# An antibody Fv against a DUF6457 domain-containing protein

The starting design is an antibody Fv that sits against a charged helical face of its target, a DUF6457 domain-containing protein from Actinomycetes. The structures and outcomes here are a model's predictions, not laboratory measurements.

Target: MSTYPPGLDRWADELAPALGLSQADVPTEVLLDVTRDVAHAVLRPAGPITTYLIGLAVANGMSVEDAAARVHELVKAKEAG

Starting design: VH: EVQLQQSGPELVKPGASVKMSCKASGYTFTFHDMHWVKQKPGQGLEWIGYIDPKTGKTKYNEKFKGKATLTSDKSSSTAYMELSSLTSEDSAVYYCARDDPLDYWGQGTLVTVSA VL: DIVMTQSPATLSVTPGDRVSLSCRASQSIMNYLHWYRQKSHESPRLLIKYASTLESGIPSRFSGSGSGSDFTLSINSVEPEDVGVYYCQNSYTSVSTFGSGTKLEIK

This is the structural model for those sequences.
């Protein structure tokens, strides 16, 4: 059923309380898609940087879908130019 | 157990094309890019490119653009490489390898181009 | 493209020797550097990932160090089965490159 390793959900369930976060629906597939897109188009280490910045944007009120879409658009512009 | 099983050796004539396969098992095929690597007899490793089986996106070493074409089939967990307009310079062993990093390699496909 | 330069081209040693193989990148690649060994008539095998992390199943006599552009693979006591060609590989960008290899021989 999952399109990604189920161990990632178990890890998120462990990590969230360790960081003082309540149980949250982690958008794992969206984050993985953005990470692959950025790694392919920019640099491999840009993945972690991007996911961190998405987290800040979401904490400030942006939806994760909107944040991811903006990243994908920047990647498209970079691949075109 | 992760395995990459490549198709058998090919003996082909100059000017022809050849298409080889790399069947993946023991992991979810779409989770990893599949890379292809050339090695001429007695020589080093030369990176050809990769395919992302989830999206079909590819990236090629500039040297192999127009020579190699990478495709995949999600339903059979198989990656393919086609080499076109073969010359003696294409005689080599070709490996598939799963990234990142290249932790599992196929056994190699020997291509011999003989006039 | 990022050029990976390996030295020496060939290294002849006696069992028990400590050896170091060099790999240099033409620009910083952080720790996105991996080491492989290829024995005669075999596929390459991953030894060390991300500059210094030993792959599961690889003997502890192998180690990797370095970051940025200057990397070293060390074998602290060479054994006869270590004969082969050692390659470094950059995965920093979507265009990957291998070094030309270092052949390790036993005298």

Numbering runs sequentially along each chain. Antibody residues are marked heavy or light; all others are the target's.

Heavy F31 rests on the target's N-terminal loop. Heavy D33 and heavy D52 pair with R36, heavy K54 and heavy K57 meet acidic residues, and heavy Y50 lies against H40. Heavy D99 pairs with R44, while the light chain cradles L43, R44 and P45.

## Step 1: heavy F to I at position 31; light M to R at position 30, Y to F at 32, T to A at 93

Heavy F31 covers T3, Y4 and P5, light M30 and light Y32 share P45, and light T93 grazes L43 and R44. Predicted binding is weaker than for the start. No reliable pose emerges, though disturbing both nonpolar patches may be the cost.

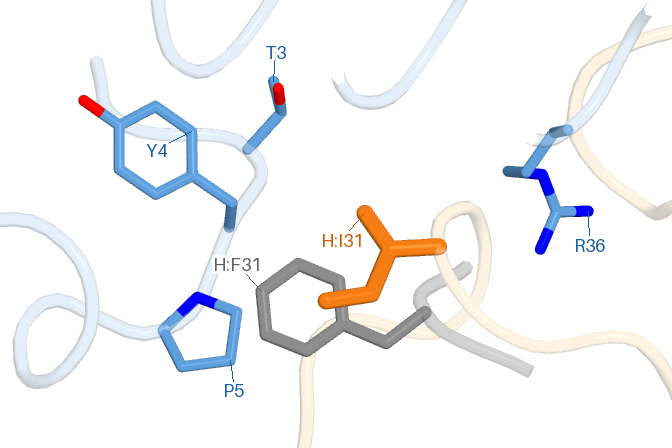
Heavy F to I at position 31 near T3, Y4, P5 and R36, with the old side chain gray, the new orange and target residues blue. Each close-up shows one of several predicted models, with close polar atoms joined by dashes; the text follows the consensus of the predictions, so the two can differ.

## Step 2: heavy D to S at position 33; light S to T at position 91

Heavy D33 bridges to R36 and hydrogen-bonds to H40; light S91 makes a backbone hydrogen bond with R44. The calculation disfavors the pair and leaves the pose uncertain. Serine cannot replace the charge facing R36, which may contribute.

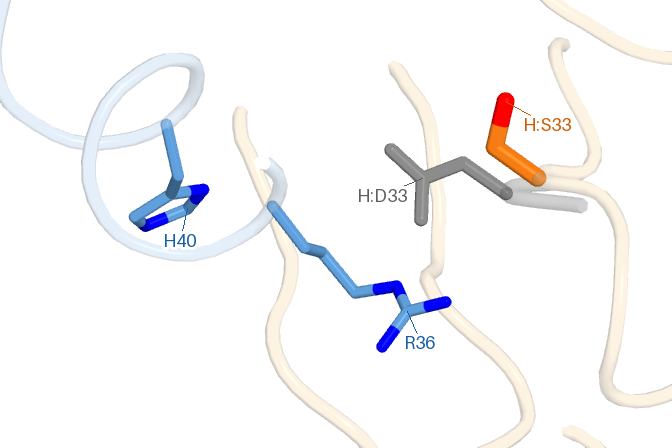
Heavy D to S at position 33, with R36 and H40.

## Step 3: heavy F to I at position 31, D to Q at 52, D to E at 100; light Y to E at position 32

Heavy F31 covers the N-terminal loop, heavy D52 meets R36 and H40, and light Y32 lies on R44 and P45; heavy D100 has no steady partner. This is a poorer predicted binder, without a dependable pose. Losing two aromatic rings is one plausible cause.

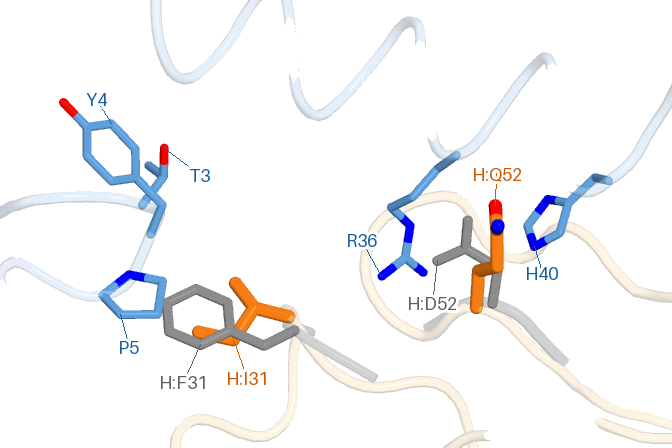
Heavy F to I at position 31 and D to Q at 52, overlaid on the earlier pose near Y4, P5, R36 and H40.

## Step 4: light Y to L at position 32, S to Q at 91, T to R at 93, S to R at 94

Light Y32, light S91 and light T93 surround R44, and light S94 hydrogen-bonds to the H40 backbone. The variant is inferior by the score and cannot be placed confidently. Added arginines might crowd and repel R44.

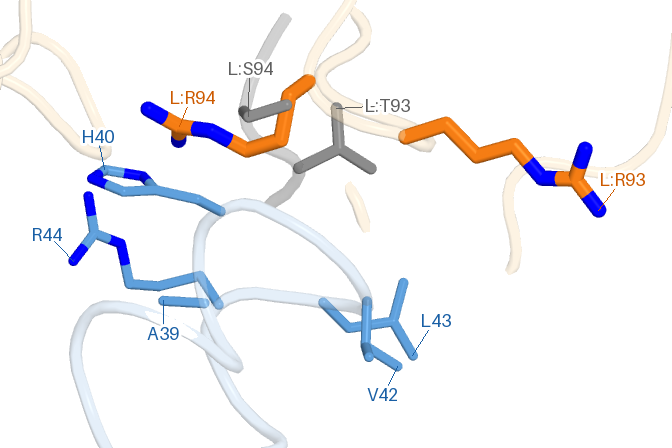
Light S to R at position 94 and T to R at 93, near H40, L43 and R44.

## Step 5: light S to G at position 91, Y to L at 92

Both residues make backbone hydrogen bonds with R44, and light Y92 also leans on L43 and P45. Predicted binding weakens, with no settled pose. Glycine may loosen the loop while leucine covers less surface.

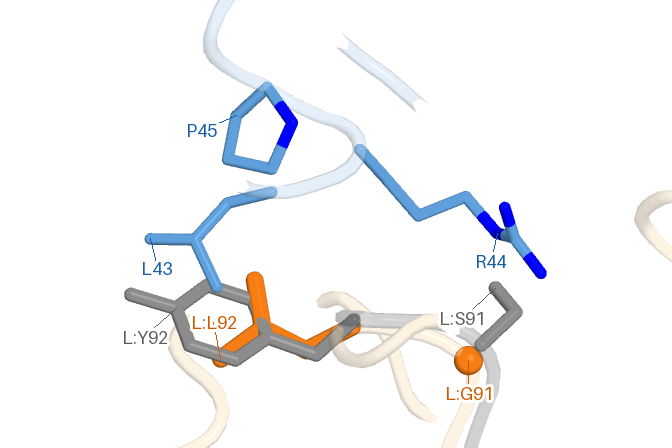
Light Y to L at position 92 and S to G at 91, beside L43, R44 and P45.

## Step 6: heavy D to N at position 99

Heavy D99, in CDR-H3, forms a salt bridge with R44. The edit is disfavored by the calculation, and the pose is unresolved. Asparagine keeps the size but drops the charge, suggesting that an acid suits this arginine-bearing surface.

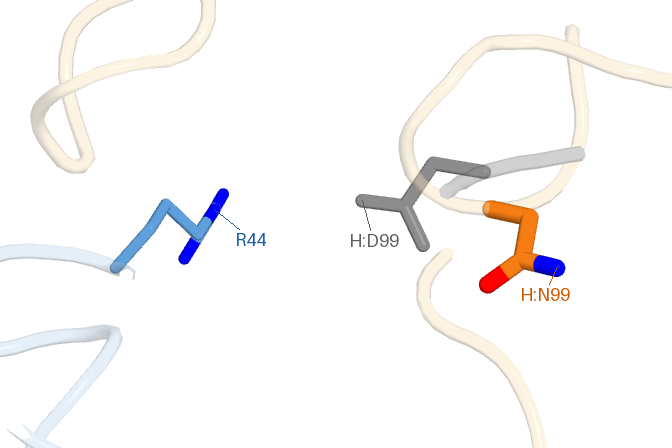
Heavy D to N at position 99, with R44.

## Step 7: heavy Y to W at position 50, T to K at 55

In CDR-H2, heavy Y50 lies against H40, while heavy T55 has no lasting contact. Predicted binding is stronger, and this becomes the running best. Heavy W50 stays on H40, and heavy K55 bridges to target D33 and D37. Those charge pairs probably help, though the broader ring may too.

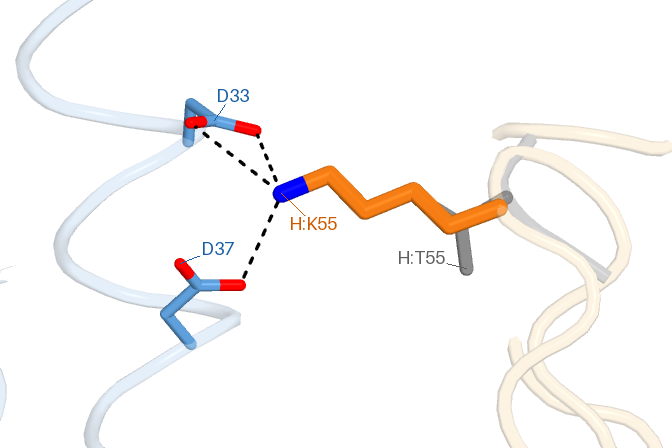
Heavy T to K at position 55, with target D33 and D37.

## Step 8: heavy D to M at position 33, K to E at 55; light Y to E at position 32, Y to P at 92

Heavy D33 holds R36 and H40, heavy K55 pairs with target D33 and D37, and both light tyrosines flank P45. The result is a far poorer predicted binder, with no trustworthy pose. Glutamate facing acids probably repels, and proline cannot donate a backbone hydrogen bond.

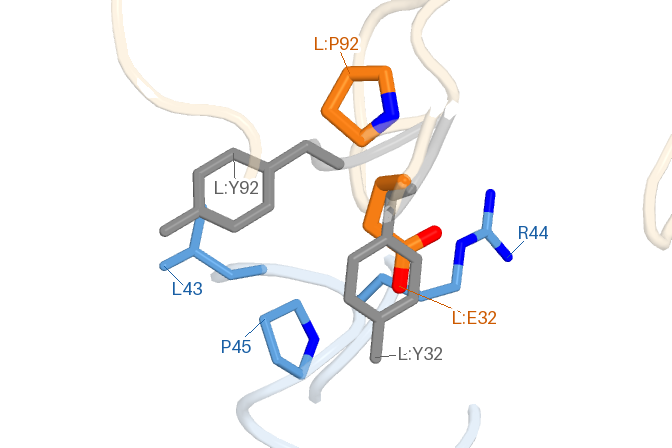
Light Y to E at position 32 and Y to P at 92, overlaid on the earlier pose near L43, R44 and P45.

## Step 9: heavy F to L at position 31, K to H at 54; light Y to I at position 32, T to W at 93

Heavy F31 and light Y32 cover their usual patches, heavy K54 now just brushes E29 and R36, and light T93 touches L43. The calculation strongly disfavors the set and finds no firm pose. Branched side chains may substitute poorly for flat rings.

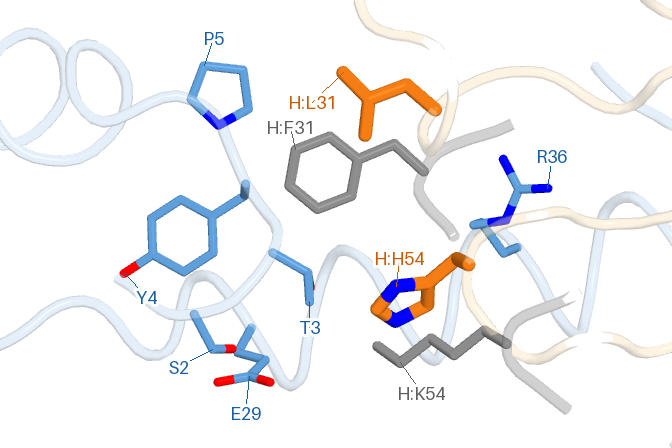
Heavy F to L at position 31 and K to H at 54, near Y4, P5, E29 and R36.

## Step 10: heavy D to E at position 52

Heavy D52 bridges to R36 and touches H40. By the score, glutamate is inferior. It touches both residues but loses the salt bridge, and heavy T30 loses its backbone hydrogen bond with R36. The longer side chain also brings negative charge near D37, a likely penalty.

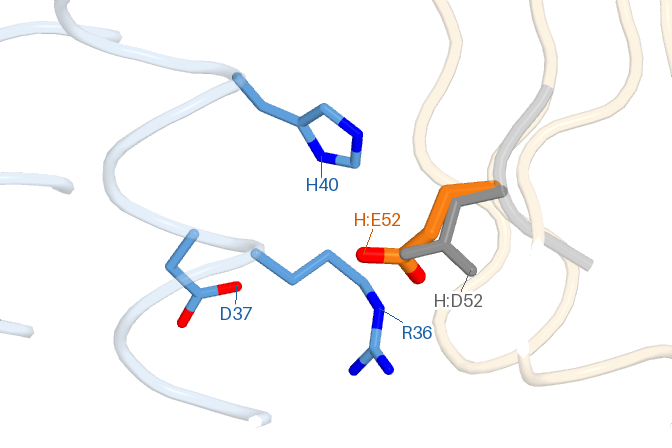
Heavy D to E at position 52, with R36, D37 and H40.

## Step 11: heavy P to T at position 101

Heavy P101 has no stable contact with the target. Predicted binding is about unchanged, so the running best stands. Threonine finds no partner either, and the bridge from heavy D99 to R44 disappears at little apparent cost.

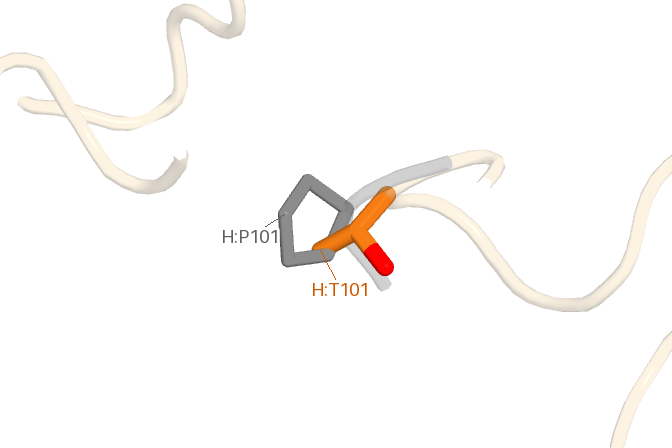
Heavy P to T at position 101, with no target residue close enough to draw.

## Step 12: heavy T to V at position 28, D to E at 52, K to Q at 54; light Y to K at position 32

Heavy T28 lacks a steady partner, heavy D52 meets R36 and H40, heavy K54 skims E29 and R36, and light Y32 lies on R44 and P45. Predicted binding is much weaker, and the placement uncertain. The glutamate has already lost alone, and lysine beside R44 may add repulsion.

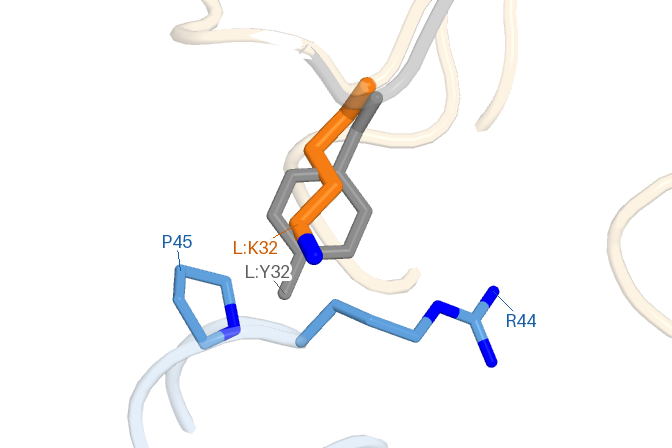
Light Y to K at position 32, overlaid on the earlier pose near R44 and P45.

## Step 13: heavy T to I at position 28, H to L at 32, D to W at 52, P to T at 101

Heavy T28 and heavy P101 lack regular contacts, heavy H32 grazes R36, and heavy D52 meets R36 and H40. This better predicted binder becomes the running best.

Heavy I28 spreads over S2 through P5, and heavy W52 lies on R36 and H40; the other two add no contacts. Heavy F31 trades T3 for L8 and target L32. Heavy K54 regains E29, while heavy K55 loses target D33 and heavy T30 its bond with R36. Added nonpolar packing seems to outweigh the lost polar contacts, though no edit can be credited alone.

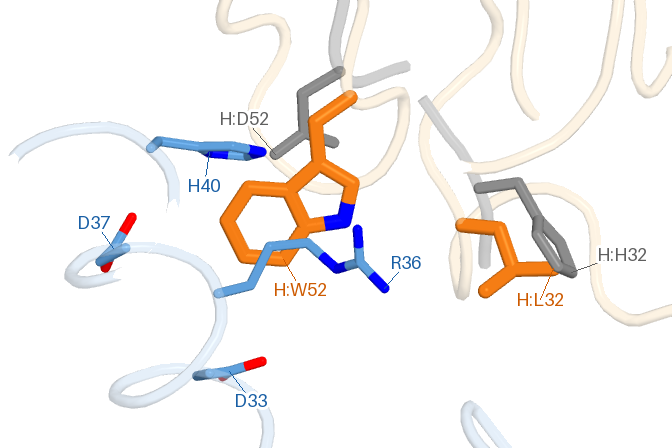
Heavy D to W at position 52 and H to L at 32, near target D33, R36, D37 and H40.

## Step 14: heavy L to F at position 102

Heavy L102, in CDR-H3, makes no steady target contact. The calculation favors phenylalanine, which joins the running best. It has no target partner either, although heavy D33 gains packing against H40. The effect is presumably indirect; the contacts do not really explain it.

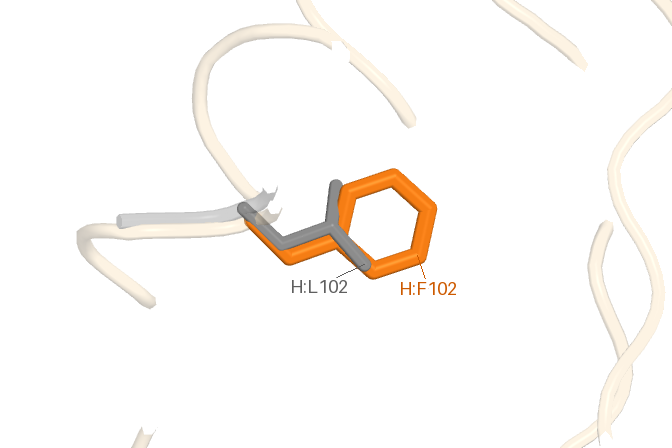
Heavy L to F at position 102, with no target residue within drawing range.

## Step 15: heavy W to Y at position 50, W to D at 52; light T to S at position 93, S to A at 96

Both tryptophans touch H40, and heavy W52 also covers R36. Light T93 now makes a backbone hydrogen bond with R44; light S96 has no regular partner. The variant is inferior by the score.

Heavy D52 recovers its bridge to R36, and heavy K55 its bridge to target D33. However, heavy D33 loses packing on R36 and H40, and light S93 only grazes R44. Snug packing may matter more here than extra salt bridges.

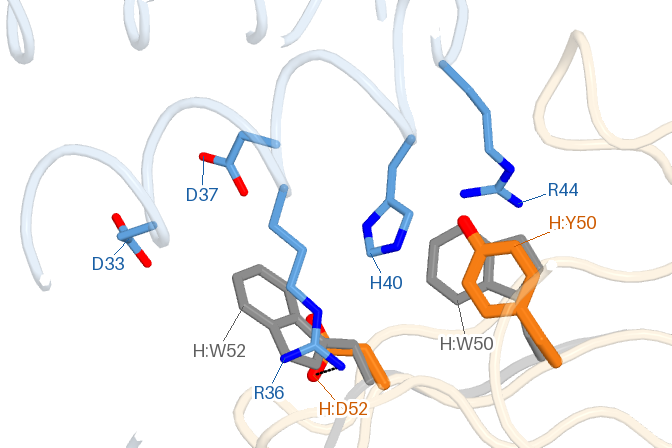
Heavy W to D at position 52 and W to Y at 50, near R36, D37 and H40.

## Step 16: heavy F to D at position 31, L to D at 32, K to E at 54, K to V at 55

Heavy F31 contacts Y4, P5 and target L32, heavy L32 brushes R36, and the lysines pair with E29, target D33 and D37. The variant is a much poorer predicted binder, lacking a credible pose. It probably suffers from putting charge on a nonpolar patch and acid against acids.

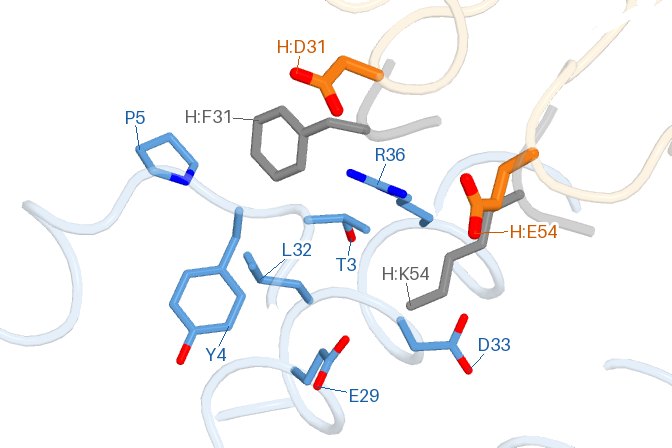
Heavy F to D at position 31 and K to E at 54, near Y4, P5, E29 and target D33.

## The final design

The overall best comes from step 14 and carries the edits of steps 7, 13 and 14, all in the heavy chain. Its predicted binding is far stronger than the start's, with moderate confidence in the interface.

Final design: VH: EVQLQQSGPELVKPGASVKMSCKASGYIFTFLDMHWVKQKPGQGLEWIGWIWPKKGKTKYNEKFKGKATLTSDKSSSTAYMELSSLTSEDSAVYYCARDDTFDYWGQGTLVTVSA VL: DIVMTQSPATLSVTPGDRVSLSCRASQSIMNYLHWYRQKSHESPRLLIKYASTLESGIPSRFSGSGSGSDFTLSINSVEPEDVGVYYCQNSYTSVSTFGSGTKLEIK

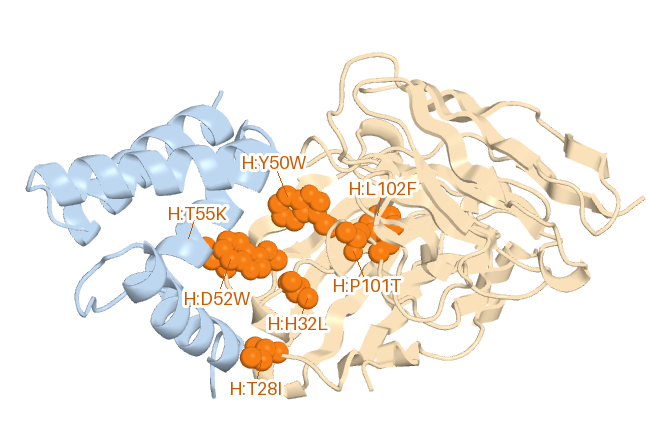
The final complex, with the target pale blue, the binder pale orange and side chains that differ from the start as orange spheres.

## What this target wants

The predictions favor nonpolar cover for the N-terminal loop, from heavy I28 and heavy F31, and broad rings against H40 and R36, from heavy W50 and heavy W52. They favor lysines at heavy 54, 55 and 57 facing E29, target D33, D37 and E79. Aspartates suit the arginines: in the final model, heavy D33 and heavy D99 pair with R36, and heavy D100 with R44. Phenylalanine is preferred to leucine at heavy 102, without direct contact.

Around L43, R44 and P45, they favor keeping the tyrosines at light 32 and 92 and the small polar residues at light 91, 93 and 94, although these positions change only alongside others.

The clearest things to avoid are asparagine at heavy 99 and glutamate at heavy 52, each disfavored alone. Combined edits also argue against acids at heavy 54 or 55, positive charge beside R44, and removing the ring at heavy 31.